Designing a minibinder against a PqqD family chaperone

The target, a PqqD family peptide modification chaperone from Pseudomonadota: MAASLFSASWYRVAPLRLRLRSHAEIHRQRFRGEVWYVLQDHQTGRFHRLSPSANLMMSLMDGRRTIAAIWDLVGQKSGDDPPTQDEVISLLSQLHSSDLLQGEMPPTSMNWASAPLPPCAEIF

The starting binder, 92 residues long: QPLPGPDTDIEDLNPEQMLIWLETPGAALAGEGGEYIGPRRVVPPELQERVQRDRRALVEEVRDNPDLSQDELFDAFDRYIQRNRAYFDALR

Folding the sequences together gives this model.
């Protein structure tokens, strides 16, 4: 089954205006023209590796843009491999479950919970 | 030796700091490791097995050769990344 760019659940997040909590700080680590992104969570003391698309999405989350507007901008910048709407929803779920989001809350009927993501060590 | 800060470029790491980076990717930075944040695309199991095997081999190479020059260290790290480029591209 091919993955779809669009999600039936998109309407739940599309109008939200969100930003990162102030205790989240993104850092860049360069290596020979490549950049690796790390989010430092000053509240928990944890560090999270970020994908390039997650970093881009999160850098555009200013509490004024809707998630829909951000997704459009990221799509314009991502060429032929933009994140899907389901991937954006999953990203927001990850940020929410880690207490990294502020702004408009998702509707109470929305299930933010998704399957737990593996630790960074299992990815790298 | 001080632990690397989160804003320390990978190309400035010494061998001991590179080991920390390789062994605790989310926590390589003197903190508790968190979850990876971002979309995970499905990759063939053989790519995942290869990247894990190559990472372990790189860790052993660095441990077994404390006298590696910085150039040698980053050539080895670069080879690890490039051999596994398809896997890392799938982490977009």
């Amino acid at each position: 089954m091919a993955a779809s760019l669009f999600s039936a659940s998109w309407y739940r997040v599309a109008p939200l205006r969100l930003r990162l909590r102030s205790h989240a700080e993104i850092h860049r680590q360069r290596f020979r023209g490549e950049v690796w992104y790390v989010l430092q969570d000053h509240q928990t003391g944890r560090f999270h590796r970020l994908s390039p698309s997650a970093n881009l999405m999160m850098s555009l989350m200013d509490g004024r843009r809707t998630i829909a507007a951000i997704w459009d901008l990221v799509g314009q910048k991502s060429g032929d491999d933009p994140p899907t709407q389901d991937e954006v929803i999953s990203l927001l779920s990850q940020l929410h479950s880690s207490d990294l989001l502020q702004g408009e809350m998702p509707p109470t009927s929305m299930n933010w919970a998704s399957a737990p993501l593996p630790p960074c060590a299992e990815i790298f | 030796q001080p632990l690397p800060g989160p804003d320390t470029d990978i190309e400035d790491l010494n061998p001991e700091q590179m080991l920390i980076w390789l062994e605790t990717p989310g926590a390589a930075l003197a903190g508790e490791g968190g979850e990876y944040i971002g979309p995970r695309r499905v990759v063939p199991p053989e790519l995942q097995e290869r990247v894990q095997r190559d990472r372990r081999a790189l860790v052993e190479e660095v441990r077994d050769n404390p006298d590696l020059s910085q150039d040698e260290l980053f050539d080895a790290f670069d080879r690890y990344i490039q051999r596994n480029r398809a896997y890392f591209d799938a982490l977009r």

The site centred on the target's strands. In the starting design, the binder's Ile10 lay along target residues Gln29 to Phe31, while its third helix met the target's Phe31, Arg32 and Glu34. A binder loop carrying Ile37 paired with the backbone of target Arg49 and Ser51 and reached toward the helix bearing Glu87 and Leu95.

All structures and binding outcomes here were predicted by computer, not measured. Each mutant was built on the best design so far, called the template.

1. P2R/T8I. The binder's Pro2 had no lasting contact, and its Thr8 only grazed target Gln29. The predicted result was an improvement on the template. Ile8 formed backbone hydrogen bonds with target Arg28 and Arg30, while Arg2 found no steady partner. Better strand pairing may explain the gain, though neither swap was tested alone. Both were carried forward.

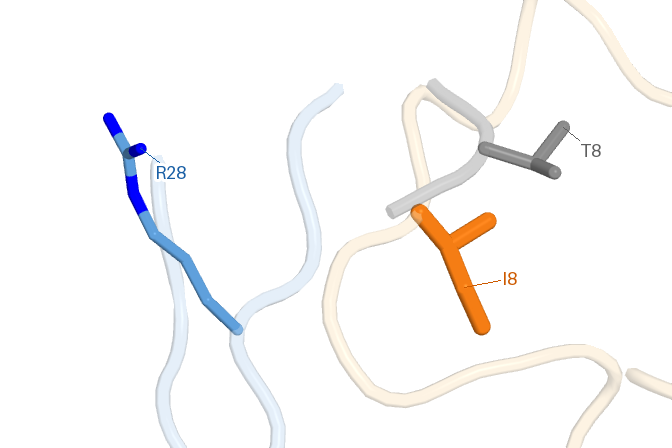
T8I near target Arg28, with the old binder laid onto the new pose: old side chain gray, new one orange, target residues blue. Each close-up shows one of several predicted models, with close polar atoms joined by dashes; only those that persist from model to model count as bonds in the text.

2. I8T/P39R/F74N. In the binder, Ile8 paired with the target strand, Pro39 rested on target Glu87, and Phe74 on target Phe31. These swaps strengthened predicted binding. Arg39 formed salt bridges with target Asp81 and Glu87 and hydrogen bonds to the backbone of Asp81 and Pro82. Thr8 and Asn74 kept their predecessors' contacts. Matching an acidic patch with a positive charge plausibly helped, although the credit cannot be divided. This mutant became the template.

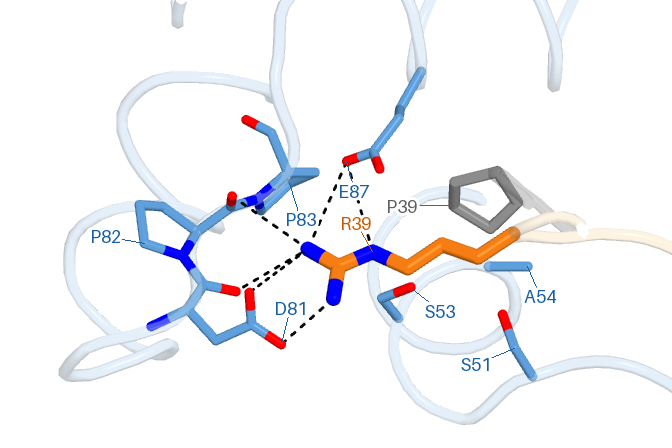
P39R beside target Asp81, Pro82, Pro83 and Glu87.

3. F77M. Phe77, in the binder's third helix, lay against target Phe31. The mutant complex was predicted to be far looser than the template's. Met77 still reached Phe31, but the binder shifted, and its Ala27 and Leu29 left target Phe47 and Trp36. A flexible chain may brace this spot less well than a rigid ring.

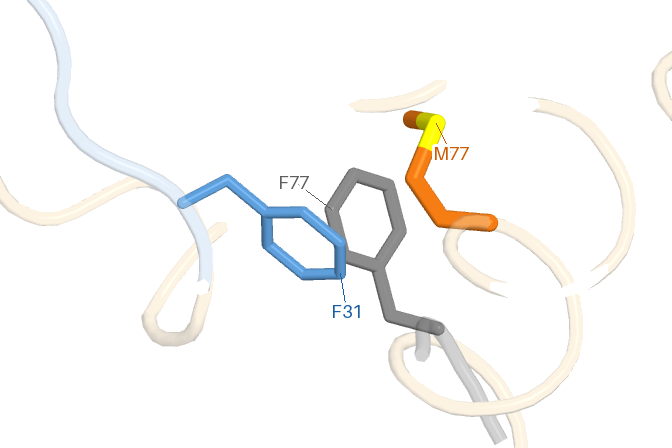
F77M next to target Phe31.

4. G26M/Y36S/F77M. The binder's Gly26 brushed target Val38 and Phe47, Tyr36 lay over target Arg49 and Ser51, and Phe77 met Phe31. Next to the template, this mutant was predicted to bind far worse. The pose moved, Met26 reached Arg49, and Ser36 held no steady contact. F77M had been very costly alone, so the effect of the other swaps remained unclear.

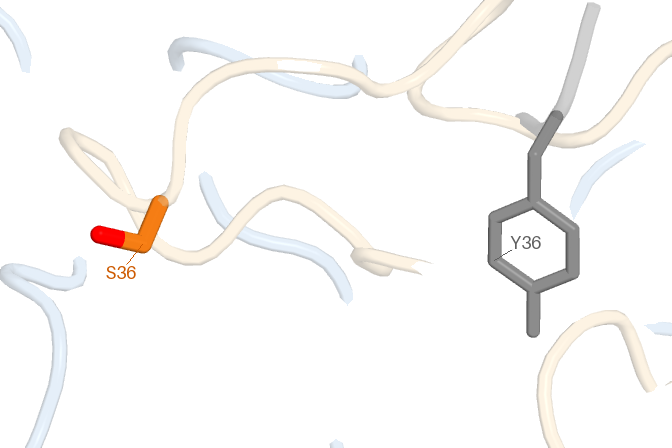
Y36S, with the old binder laid onto the new pose and no target residue close enough to draw.

5. I10Y. The binder's Ile10, in a loop, nestled against target Gln29, Arg30 and Phe31 and bonded to the Arg30 backbone. The prediction was a large regression from the template. Tyr10 kept the backbone bond but lost the packing, and neighbouring Glu11 came off Phe31. Either the ring's bulk or its hydroxyl could have been responsible.

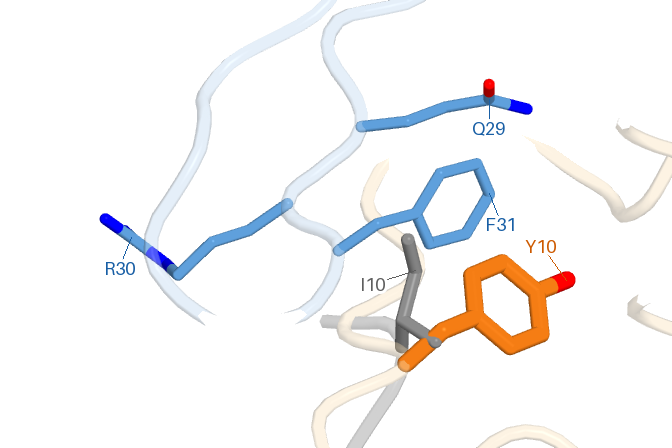
I10Y beside target Gln29, Arg30 and Phe31.

6. I10F. The same isoleucine, packed along target Gln29 to Phe31, became phenylalanine. This left predicted binding about unchanged, and the template stayed. Phe10 kept the backbone bond and lay against Gln29 and Phe31. Since a ring could fit, tyrosine's polar hydroxyl looked the likelier problem in the previous mutant.

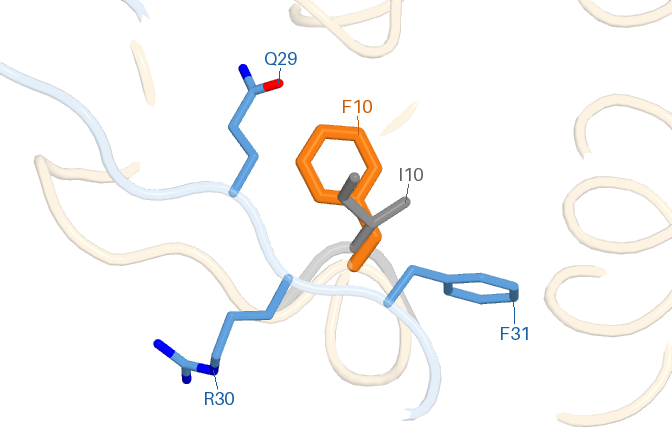
I10F beside target Gln29, Arg30 and Phe31.

7. E11W. The binder's Glu11 leaned on target Phe31 and Arg32 and formed a salt bridge with the latter. With tryptophan there, the modelled complex was likely far looser. No reliable pose emerged, so new contacts could not be read. Losing the charge pair, adding a bulky ring, or both may have unsettled this edge of the site.

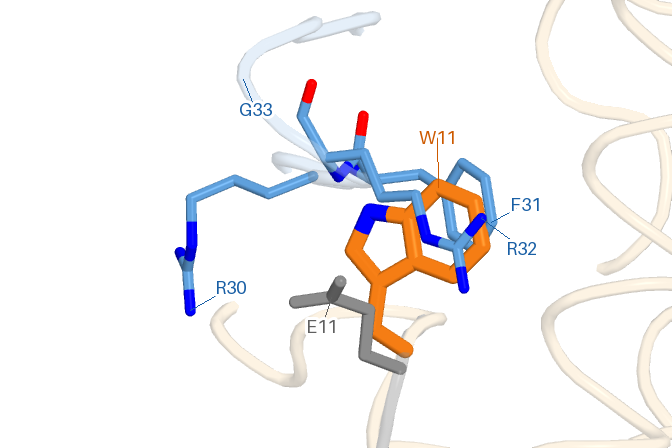
E11W laid onto the earlier design's pose, near target Arg30, Phe31 and Arg32.

8. A27K/E35K/R39L. The binder's Ala27 touched target Phe47, Glu35 paired with the charge of target Arg46 and the backbone of Arg49, and Arg39 held target Asp81 and Glu87. Compared with the template, the mutant was expected to bind far worse. It could not be placed with confidence. The swaps removed salt-bridging side chains and brought positive charge toward Arg46 and a hydrophobic ring, any of which might have hurt.

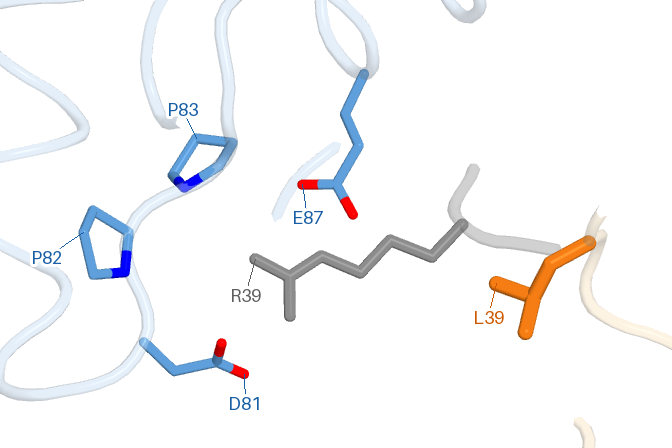
R39L laid onto the earlier design's pose, near target Asp81, Pro82, Pro83 and Glu87.

9. G5D/F77Y/R85K. The binder's Gly5 bonded through its backbone to target His27, Phe77 sat on target Phe31, and Arg85 formed a salt bridge with target Glu34. The computed outcome was a steep step down from the template. With no dependable pose, contacts offered no explanation. A hydroxyl at position 77 or lost flexibility at position 5 could have contributed.

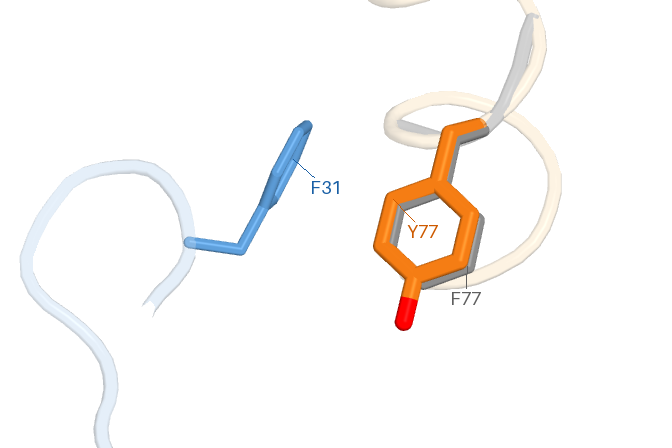
F77Y laid onto the earlier design's pose, beside target Phe31.

10. D7L/E11R/R39M. All these binder residues made salt bridges: Asp7 with target Arg28 and Arg30, Glu11 with Arg32, and Arg39 with Asp81 and Glu87. Replacing them greatly weakened predicted binding. The binder shifted, leaving Leu7 and Arg11 with only glancing contacts. Met39 settled among target Ser53, Met57, Pro83, Glu87 and Leu91, but that packing apparently could not make up for the lost charge pairs.

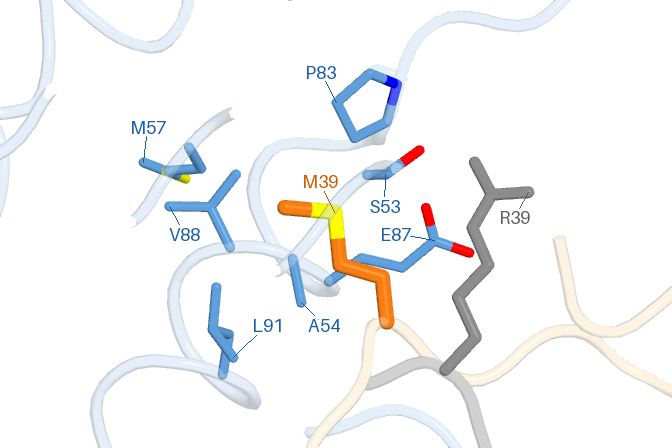
R39M among target Ser53, Met57, Pro83, Glu87 and Leu91.

11. I10H. Histidine replaced the binder isoleucine that lay along target Gln29, Arg30 and Phe31. The resulting complex was predicted to be much looser than the template's. His10 retained only the backbone bond to Arg30, and the pose changed. Together with tyrosine and phenylalanine, this suggested that the position accepted a nonpolar ring but not a polar one.

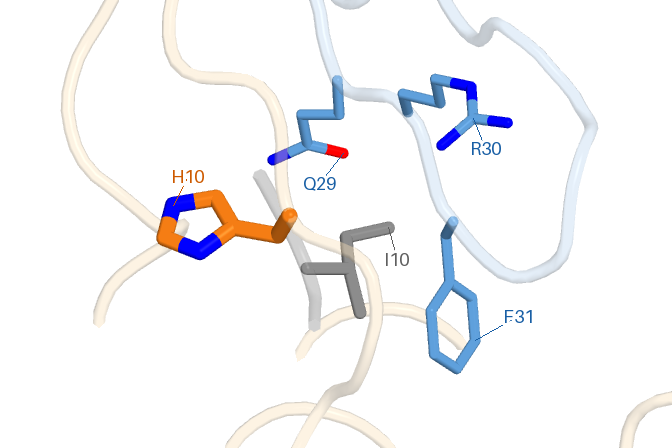
I10H beside target Gln29, Arg30 and Phe31.

12. R85K. Arg85, in the binder's third helix, formed a salt bridge with target Glu34. Next to the template, the mutant was predicted to bind about equally well, and it was not kept. Lys85 had no lasting contact, so that bridge seemed dispensable. This also pointed to the other swaps as the likelier trouble in mutant 9.

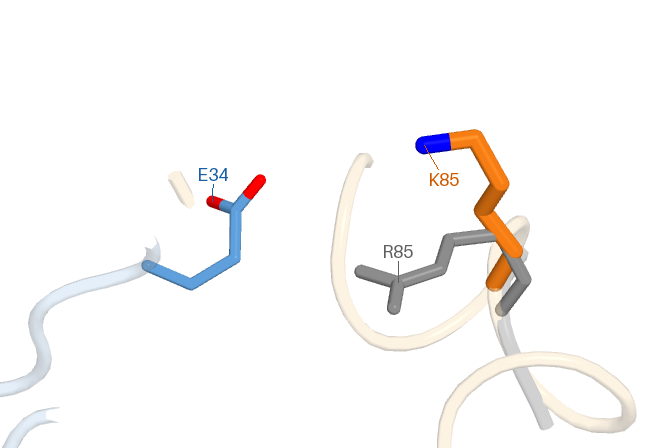
R85K near target Glu34.

13. R85Q/L91A. Binder Arg85 paired with target Glu34, and binder Leu91 rested against target Arg49. The prediction was a regression from the template. Gln85 hydrogen-bonded to Glu34, Ala91 lost touch with the target, and the binder's Arg39 gave up part of its hold. Because the Glu34 bridge had seemed expendable, the shortened leucine was the stronger suspect, though the lost charge could also have mattered.

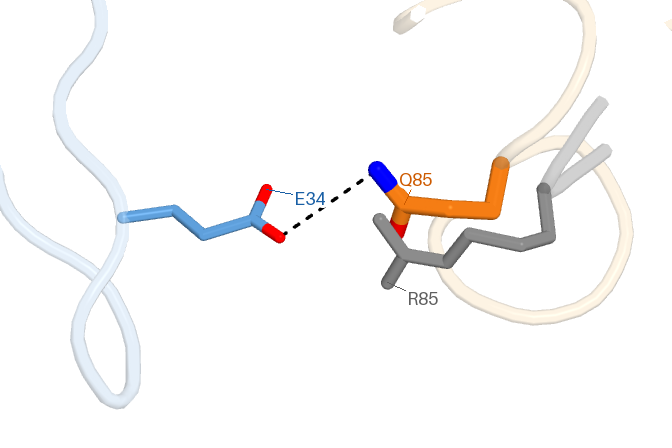
R85Q near target Glu34, with the old binder laid onto the new pose.

14. T24V/E35Y. Thr24, in the binder's first helix, touched target Phe47, while Glu35 engaged target Arg46 and the Arg49 backbone. The swaps sharply weakened predicted binding. No trustworthy pose was found. As in mutant 8, the acid facing Arg46 was gone, which hinted at a role for it, but neither mutant isolated that change.

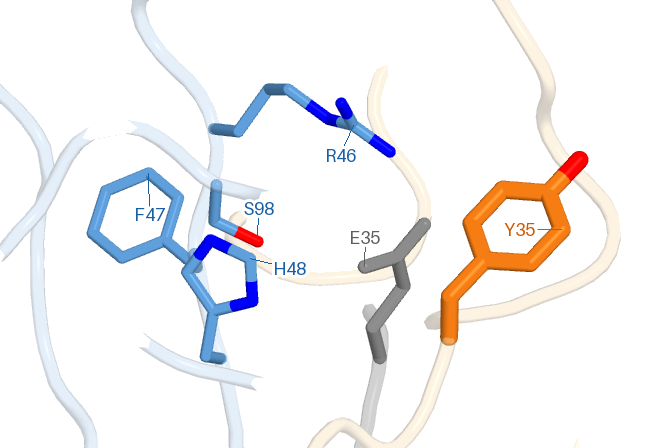
E35Y laid onto the earlier design's pose, near target Arg46, Phe47 and His48.

15. R39K. The binder's Arg39 formed salt bridges with target Asp81 and Glu87 and bonded to the backbone of Asp81 and Pro82. The modelled complex was likely no different in strength, so the template stood. Lys39 kept the salt bridges without the backbone bonds, suggesting that charge mattered more here than arginine's particular shape.

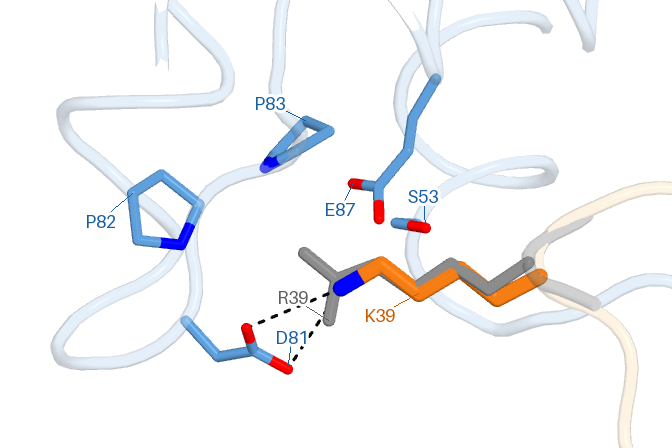
R39K beside target Asp81, Pro82, Pro83 and Glu87.

16. P25A. Pro25, in the binder's first helix, made only faint contact with target Phe47. Relative to the template, this mutant was predicted to bind far better. Ala25 settled on target Val38, binder Ala28 took over from Ala27 against Phe47, and binder Thr8 gained a hydrogen bond to target Gln29. Removing proline's rigid ring may have let the helix seat more closely on this hydrophobic surface. The swap joined the template.

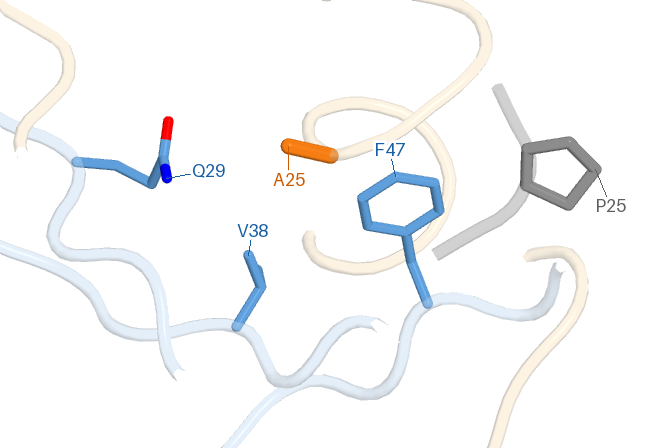
P25A near target Gln29, Val38 and Phe47, with the old binder laid onto the new pose.

17. P4L/G5S/R55Y. None of the binder's Pro4, Gly5 and Arg55 touched the target steadily in the new template. The computed outcome was essentially no change, and the swaps were dropped. Ser5 just brushed target His27, Leu4 and Tyr55 found no partners, and binder Thr8 lost its bond to Gln29. These positions were probably too peripheral to matter much.

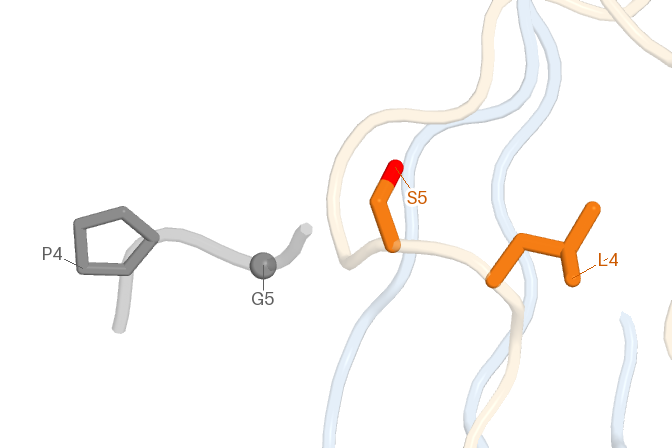
G5S and P4L, with the old binder laid onto the new pose and no target residue close enough to draw.

18. A25W/R40N/Y87E. The binder's Ala25 sat on target Val38, and its Tyr87 hydrogen-bonded to target Arg49. In this template it was binder Arg40 that held target Asp81 and Glu87. The swaps weakened predicted binding. Trp25 spread across target His27, Gln29, Val38, Gln40 and Phe47, but Asn40 lost the acidic patch and binder Glu87 barely reached Arg49. The lost polar contacts may have outweighed the added packing, or the tryptophan may have crowded the helix.

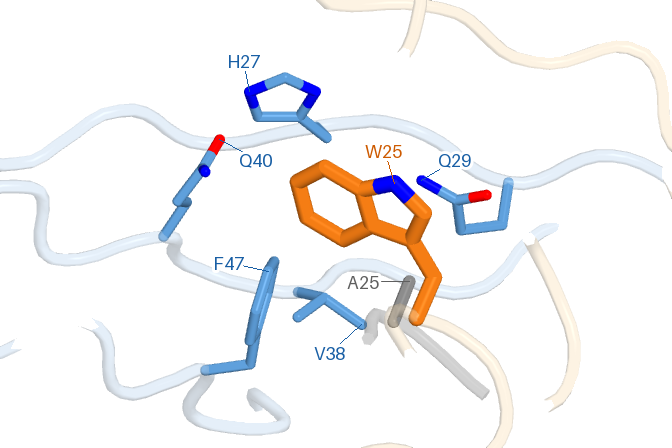
A25W against target His27, Gln29, Val38, Gln40 and Phe47.

The best design overall was mutant 16, which differed from the start by P2R/P25A/P39R/F74N. It had a confidently modelled interface and far better predicted binding than the starting binder.

Its sequence: QRLPGPDTDIEDLNPEQMLIWLETAGAALAGEGGEYIGRRRVVPPELQERVQRDRRALVEEVRDNPDLSQDELNDAFDRYIQRNRAYFDALR

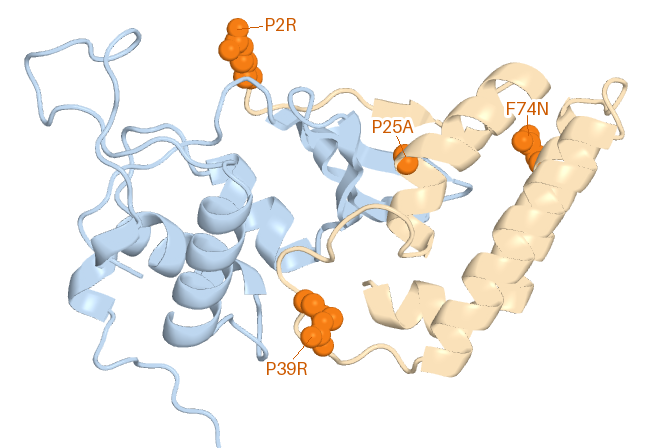
The whole final complex, with the target pale blue, the binder pale orange and side chains that differ from the start as orange spheres.

For this target, the predictions favored backbone pairing along two stretches: binder residues 6 to 10 with target Arg28 and Arg30, and binder Glu35 and Ile37 with target Arg49 and Ser51. Around target Phe31 they favored a nonpolar isoleucine or phenylalanine at binder position 10 and phenylalanine at 77. Alanine at 25, facing target Val38, gave the clearest single gain, with binder Thr24, Ala28 and Leu29 covering the nearby Phe47 and Trp36.

They also favored complementary charges: an acid at binder position 11 for target Arg32, probably acids at 7 and 35 near the target's other arginines, and positive side chains at 39 and 40 for target Asp81 and Glu87. The salt bridge from binder position 85 appeared optional. The swaps to avoid were polar rings at 10, tryptophan at 11, methionine at 77 and a return to proline at 25, along with combinations that stripped away charge pairs, even when they added packing.